The target is a DUF4265 domain-containing protein from Niveispirillum sp. SYP-B3756, and the sequence shown may be one domain of it.

Target sequence: MKLMIVELAEGAPQLGREGLWVRHLVDNVYVLDNIPFYAYGIACNDEVYAEPVGSDLVFKGIRGRKGHSVYRVAFDMENLDSPNDINEFLENIKNFGCSFEGCDGRLFAIDVPLGVDVHSLYKYFQNGEDKGLWEFEEGHYGTRS

Starting binder, the first running best: RRELFLNPGENARLVEEFRRPNGTIVRVYEEPSGKYFVVLDDGFIVAVPRERIPELLEEMRAR

The predicted pose of the binder on its target:
């Protein structure tokens, strides 16, 4: 397992780079092995090009896709009815067939495998945003290529 | 919606902080799930599984 550096696009919160864990496949090709919190256009199990730049391994592009999507949800803690709102969210994410990672107690990165009903999932995210429980964004919309 | 995707550390538990030889400051935050975030004051972030923390921090202390 190696750490790959991704330069963050304009509009990421005050961060310039994100480290993503990758598994070497062949030559300069790696497989993404964690859920991005900030990077756009990269999803779990994507095959990526990466190259050494100084002492760092740096992302250089997508080689191939495996159909995963990525979403991020940031809770507005002031608008939660109870601590159970986050637990209910996480159970719903699991029931959709997704996995997740948490950050800072309120930011969640969500991996959406191919085959999940992503349209119902998007409506779920939008409903919570309309209620003021969170904001969400799409990091990548995946298709079978 | 980038304003709501906050830097780790506003609500996270800081468990370690040190300066690298190159002068940047490294902050390590613990998540209840047993994962960590490592954040540098030069704008770098990485989510780190517990088992990888020792190796990553050793590398960061060295350079």
């Amino acid at each position: 397992m190696k750490l790959m550096i991704v330069e963050l696009a304009e509009g990421a919160p005050q961060l310039g780079r994100e480290g993503l864990w990758v598994r070497h496949l062949v030559d300069n090709v790696y497989v993404l092995d964690n859920i991005p919190f900030y990077a756009y256009g990269i999803a779990c199990n994507d095959e990526v090009y990466a190259e050494p730049v100084g002492s760092d391994l740096v992302f250089k592009g997508i080689r191939g896709r495996k159909g995963h999507s990525v979403y991020r949800v940031a809770f507005d803690m002031e608008n939660l009815d109870s601590p159970n709102d986050i637990n209910e969210f996480l159970e719903n994410i699991k029931n959709f067939g997704c996995s997740f990672e948490g950050c800072d107690g309120r930011l969640f990165a969500i991996d959406v495998p191919l085959g999940v009903d992503v349209h119902s999932l998007y409506k779920y995210f939008q409903n919570g945003e309309d209620k003021g429980l969170w904001e969400f964004e799409e990091g990548h919309y995946g298709t079978r290529s | 919606r980038r304003e709501l995707f906050l830097n780790p550390g506003e609500n996270a538990r800081l468990v370690e902080e040190f300066r690298r030889p190159n002068g940047t400051i490294v902050r390590v935050y613990e998540e209840p799930s047993g994962k960590y975030f490592v954040v540098l004051d030069d704008g770098f972030i990485v989510a780190v599984p517990r088992e990888r923390i020792p190796e990553l921090l050793e590398e960061m202390r060295a350079r």

Structures and outcomes alike are computed, not measured, so read every effect on binding as a prediction from a model.

What happens when F37, in the binder's strand 3, becomes tyrosine (F37Y)?

Prediction: F37Y is predicted to impair binding. In the running best, binder F37 packs against target F37, G102 and C103. Y37 keeps C103 and reaches D104, but loses target F37 and G102. Tyrosine is still aromatic, so the likely problem is its added polar hydroxyl at a largely nonpolar contact. The running best keeps F37.

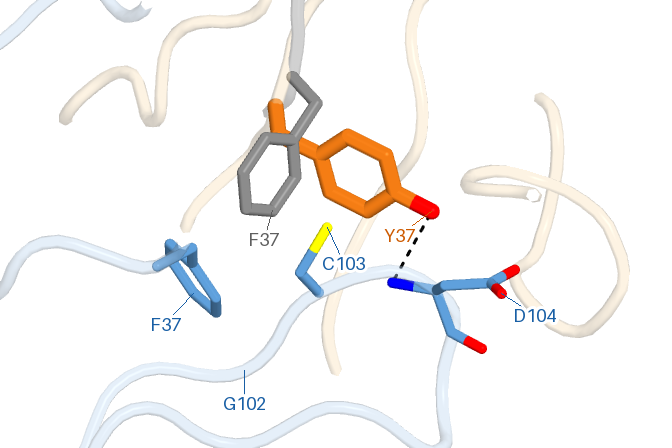
Close-up of F37Y, with the old side chain in gray, the new one in orange and target residues F37, G102, C103 and D104 in blue. Each close-up shows one of several predicted models, with close polar atoms joined by dashes; the discussion ignores those that don't recur across predictions.

What does a methionine do in place of G43, in strand 4 of the binder (G43M)?

Prediction: Predicted affinity is far lower. G43 has no side chain, and its backbone hydrogen-bonds with the backbone of target G16 and R17. With M43 the model no longer settles on a trustworthy placement, so there are no new contacts to read. A plausible reason is size: methionine puts bulk where the strands run close together. G43 stays.

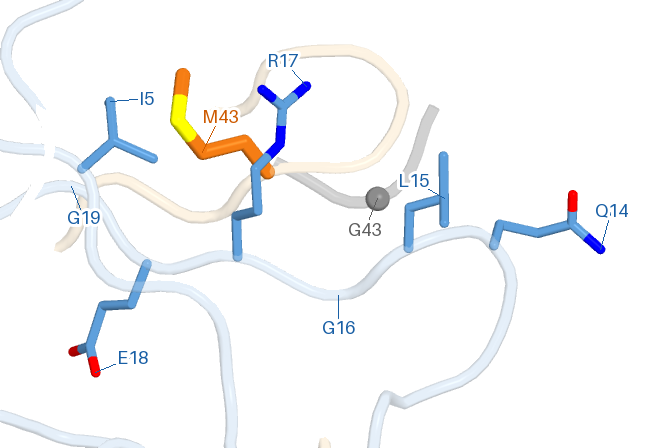
Close-up of G43M beside target residues I5, Q14, L15, G16, R17, E18 and G19.

P8 lies in the loop near the start of the binder. What if it becomes tyrosine (P8Y)?

Prediction: Predicted binding is improved. P8 makes only marginal contact with target Y38, C103 and D104, whereas Y8 packs against target L15. The design also loses a salt bridge between binder E10 and target R106, so the gain comes despite that loss. Tyrosine's large aromatic ring probably offers L15 more nonpolar surface than proline does. Y8 is carried forward in the running best.

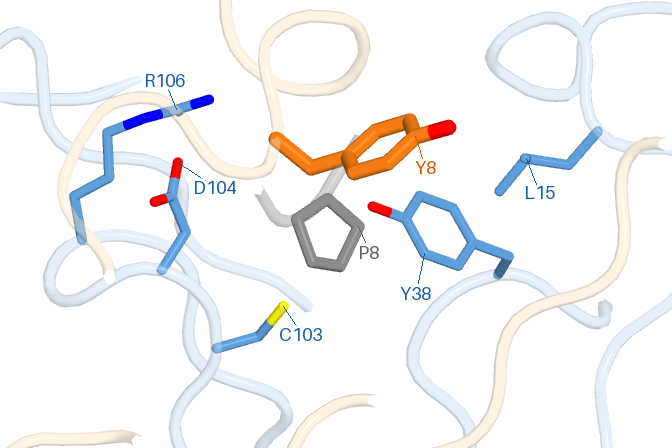
Close-up of P8Y with target residues L15, Y38, C103, D104 and R106.

How does the design respond when E31, in strand 2, becomes leucine (E31L)?

Prediction: This substitution is predicted to impair binding. The E31 side chain hydrogen-bonds to the backbone of target D104 and G105 and packs on G102 and C103. L31 keeps only the packing on C103. Farther off, binder R1 changes partners and G9 loses its backbone hydrogen bond to D104. Leucine is nonpolar and cannot replace the lost side-chain hydrogen bonds, which may account for the drop. E31 remains.

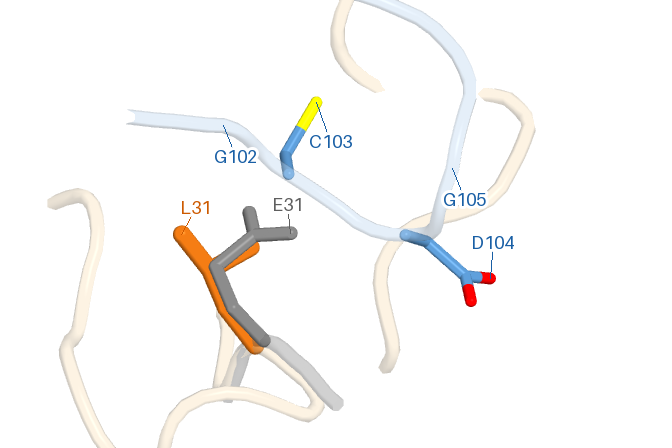
Close-up of E31L with target residues G102, C103, D104 and G105.

Does a small polar side chain change anything at A12, in the same early loop (A12S)?

Prediction: Predicted affinity is essentially unchanged. A12 packs on target D104 and hydrogen-bonds to it through its backbone. S12 keeps that backbone bond and adds one from its side chain, while binder N11 gains a side-chain bond to the D104 backbone. The extra hydrogen bonds bring no predicted benefit, perhaps because D104 is already well engaged. The running best keeps A12.

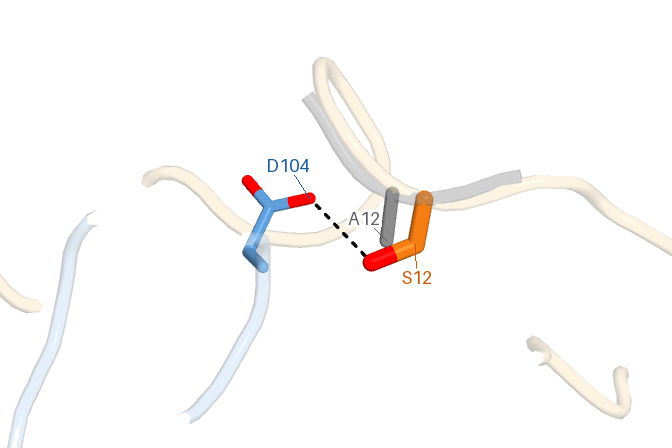
Close-up of A12S at target residue D104.

N7 sits just before the new Y8. What if it is replaced with proline (N7P)?

Prediction: Predicted affinity increases. The N7 backbone hydrogen-bonds to target R106; P7 gives that up and only grazes L15, Y38, C103 and D104. The neighboring binder residue L6 takes over a backbone bond to R106. Meanwhile R1 loses its links to Y40 and E137, and L4 loses its packing on A74. These contacts do not explain the gain. P7 joins Y8 in the running best.

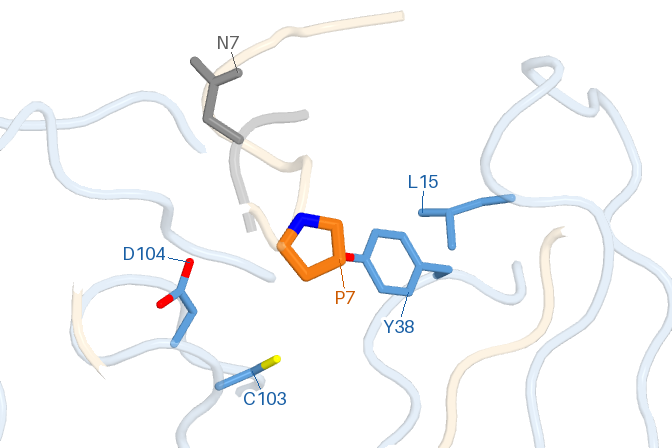
Close-up of N7P, the old binder laid onto the new pose, with target residues L15, Y38, C103 and D104.

R52 is in the binder's helix 1. Is its charge needed, or will leucine do (R52L)?

Prediction: Leucine will do, as predicted binding is about the same. R52 packs on target M1 and W21 and its side chain hydrogen-bonds to the M1 backbone. L52 loses that bond but keeps the packing on both residues. Contact with nonpolar M1 and W21 suits leucine, which may offset the lost polar contact. With no clear gain, R52 stays.

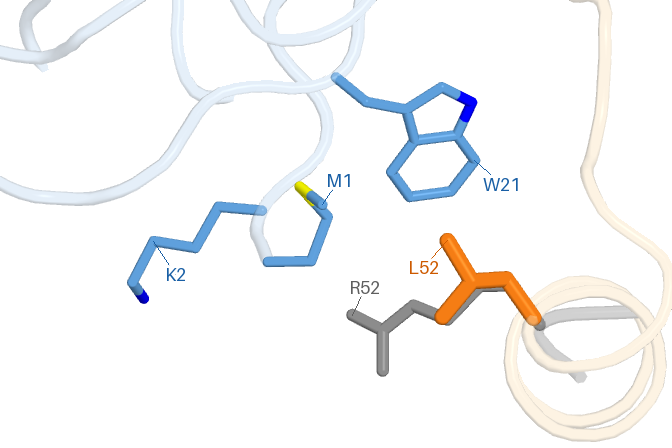
Close-up of R52L with target residues M1, K2 and W21.

Target D76 and E135 are both acidic. What does arginine do at the nearby binder loop position L4 (L4R)?

Prediction: Despite the opposite charges, predicted affinity is lower. L4 packs on D76 and E135 and its backbone hydrogen-bonds to R106. R4 keeps all of this and adds salt bridges to both acids, so the contact list alone would not foretell the loss. One possibility is that stripping water from a charged side chain costs more than the salt bridges return. L4 is retained.

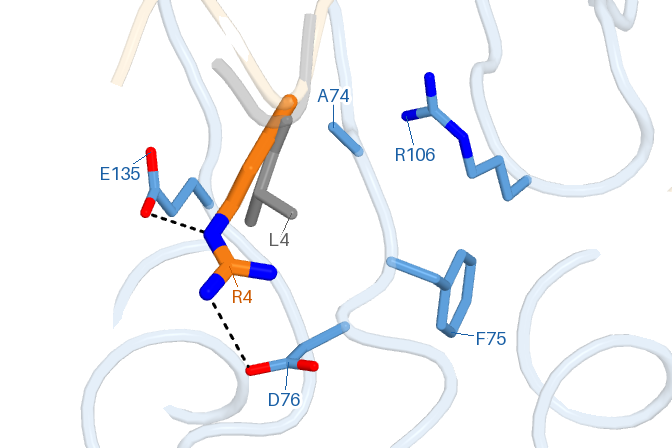
Close-up of L4R with target residues A74, F75, D76, R106 and E135.

F37 comes up again, this time with a smaller nonpolar replacement. What does valine do (F37V)?

Prediction: F37V is predicted to impair binding severely. In this running best, binder F37 packs on target C103. With V37 the model gives no dependable pose, so its contacts cannot be compared. Valine is nonpolar but small and has no ring. Alongside the poorer prediction for tyrosine, this suggests that the site favors a full-sized, nonpolar aromatic. F37 stays.

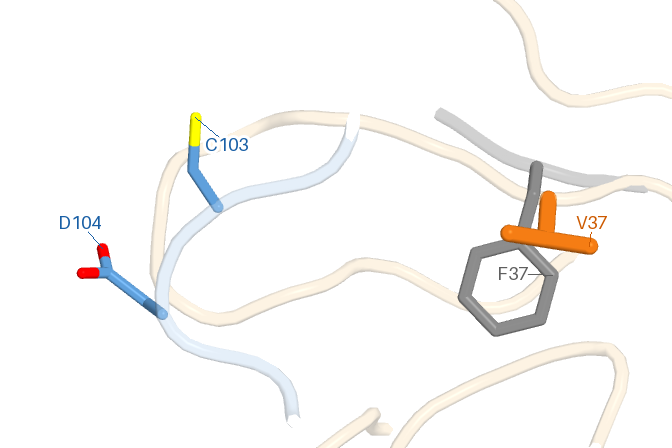
Close-up of F37V with target residues C103 and D104.

Could a long, positively charged side chain at loop position N11 make more of acidic D104 (N11R)?

Prediction: The substitution makes more contacts, yet predicted binding is reduced. N11 hardly meets D104, while R11 packs on target M77, D104 and G105 and gains a backbone hydrogen bond to D104. Elsewhere, binder L4 loses D76, and F5 loses its packing on E135 and F136. Arginine's size may disturb these neighbors, though the contacts do not settle the matter. N11 is kept.

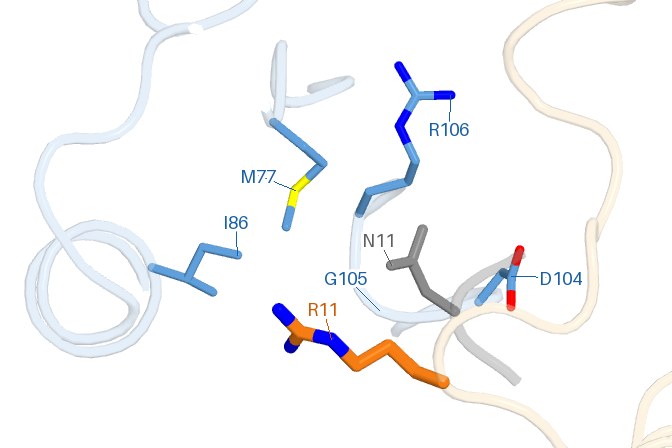
Close-up of N11R with target residues M77, I86, D104, G105 and R106.

F44 follows G43 in strand 4. What if its ring gives way to a negative charge (F44E)?

Prediction: Predicted affinity is far lower. F44 packs against target I5, R17, E18 and G19. Once it is E44, the binder has no reliable modelled placement. Glutamate offers no aromatic surface to I5 and brings a negative charge close to E18, a likely mismatch even with R17 nearby. The running best holds on to F44.

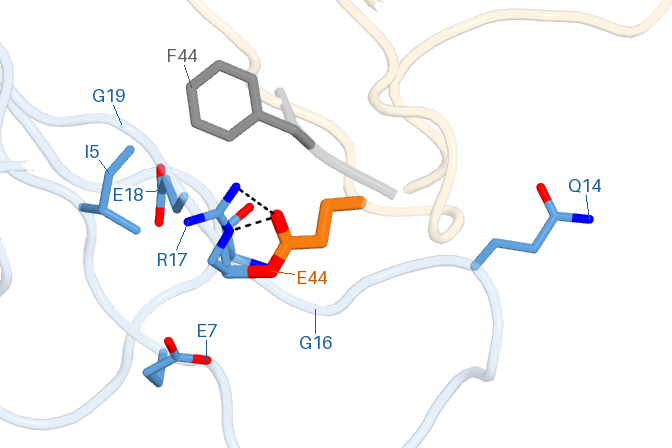
Close-up of F44E with target residues I5, E7, Q14, G16, R17, E18 and G19.

How much does the ring of F5, in the early loop, matter if valine replaces it (F5V)?

Prediction: It seems to matter, since F5V is predicted to impair binding. F5 packs on target R72, A74, L107, E135, F136 and E137, and its backbone hydrogen-bonds to Y38. V5 holds no steady contact with the target, and L4 and L6 both lose backbone bonds to R106. Valine is probably too small to fill the space the ring occupied. F5 stays.

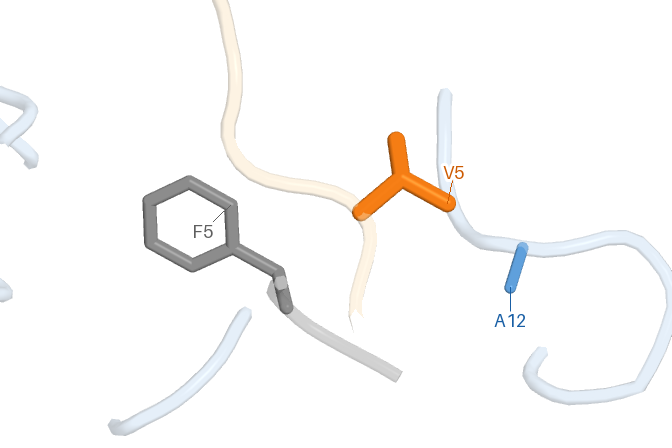
Close-up of F5V, the old binder laid onto the new pose, with target residue A12.

D42 is in the loop before strand 4. Glutamate has the same charge but is longer, so is it a fair swap (D42E)?

Prediction: Apparently not, because predicted binding is greatly reduced. D42 forms a salt bridge with target R17. With E42 the model finds no confident arrangement to inspect. As the charge is the same, the extra length is the likely culprit, perhaps because there is little room beside the paired strands. D42 remains in the running best.

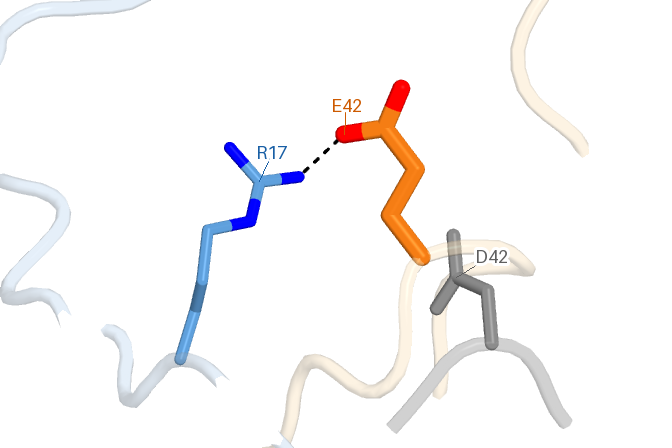
Close-up of D42E at target residue R17.

What is lost if R63, the binder's last residue, becomes asparagine (R63N)?

Prediction: Nothing noticeable, as predicted affinity is about the same. R63 hydrogen-bonds to target S55, and N63 makes no lasting contact. The shorter side chain probably cannot reach as far, and the unchanged prediction suggests that this bond at the chain end contributes little. R63 is kept.

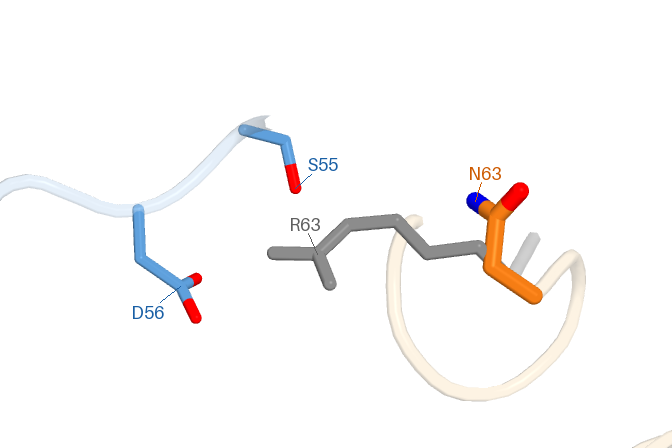
Close-up of R63N with target residues S55 and D56.

G9 follows P7 and Y8 and has no side chain. What does phenylalanine bring there (G9F)?

Prediction: G9F is predicted to improve binding. The G9 backbone hydrogen-bonds to target D104; F9 keeps that bond and also packs on C103 and D104. Nearby, P7 now packs on L15, while N11 and A12 engage D104. R52 loses its bond to the M1 backbone, a contact that R52L also did without. The large aromatic side chain likely adds useful surface where glycine had none. F9 enters the running best.

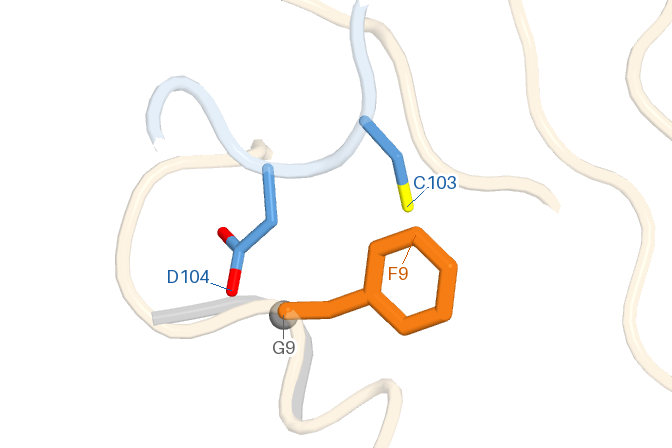
Close-up of G9F with target residues C103 and D104.

R1 opens the binder chain. Does its charge matter against the acidic target residue E135 (R1M)?

Prediction: Little, it seems, since predicted binding is about the same. R1 packs on E135, forms a salt bridge with it and hydrogen-bonds to it through its backbone. M1 of the binder loses all three and merely brushes target G11 and A12. The salt bridge may therefore add little at this chain end. R1 stays.

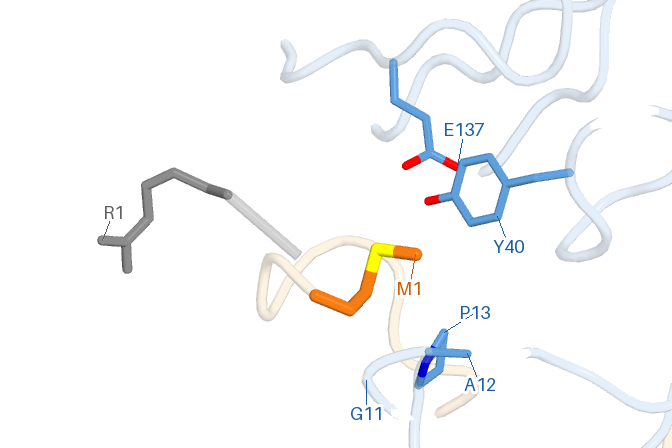
Close-up of R1M, the old binder laid onto the new pose, with target residues G11, A12, P13, Y40 and E137.

The overall best is the running best with P7, Y8 and F9, and its predicted affinity is far higher than that of the starting design.

Final design: RRELFLPYFENARLVEEFRRPNGTIVRVYEEPSGKYFVVLDDGFIVAVPRERIPELLEEMRAR

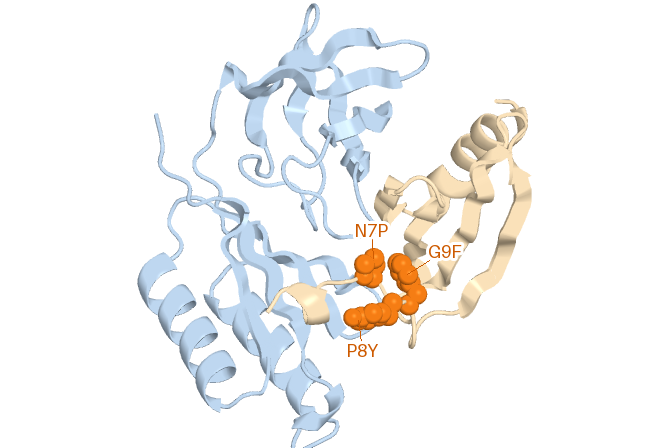
The whole final complex, with the target in pale blue, the binder in pale orange and the side chains that differ from the start as orange spheres.

What does this target want from a binder? The predictions favor a strand 4 that pairs with target G16, R17 and G19, with no side chain at 43 and an aromatic at 44 rather than a negative charge. Just before it, they favor aspartate at 42 facing R17, and not the longer glutamate. At 37, phenylalanine is preferred to both tyrosine and valine. At 31, a side chain that can hydrogen-bond to the D104 backbone is favored over leucine.

In the early loop, phenylalanine at 5 fills a broad contact that valine leaves empty, and leucine at 4 is preferred to arginine even beside acidic residues. Tyrosine at 8 and phenylalanine at 9 each improve the prediction, consistent with large aromatics suiting the surface around L15, C103 and D104. Proline at 7 also helps, for reasons the contacts leave open. Avoid arginine at 11. Positions 1, 12, 52 and 63 look tolerant of the single change tried at each. More contacts do not guarantee a better prediction, as L4R and N11R both show.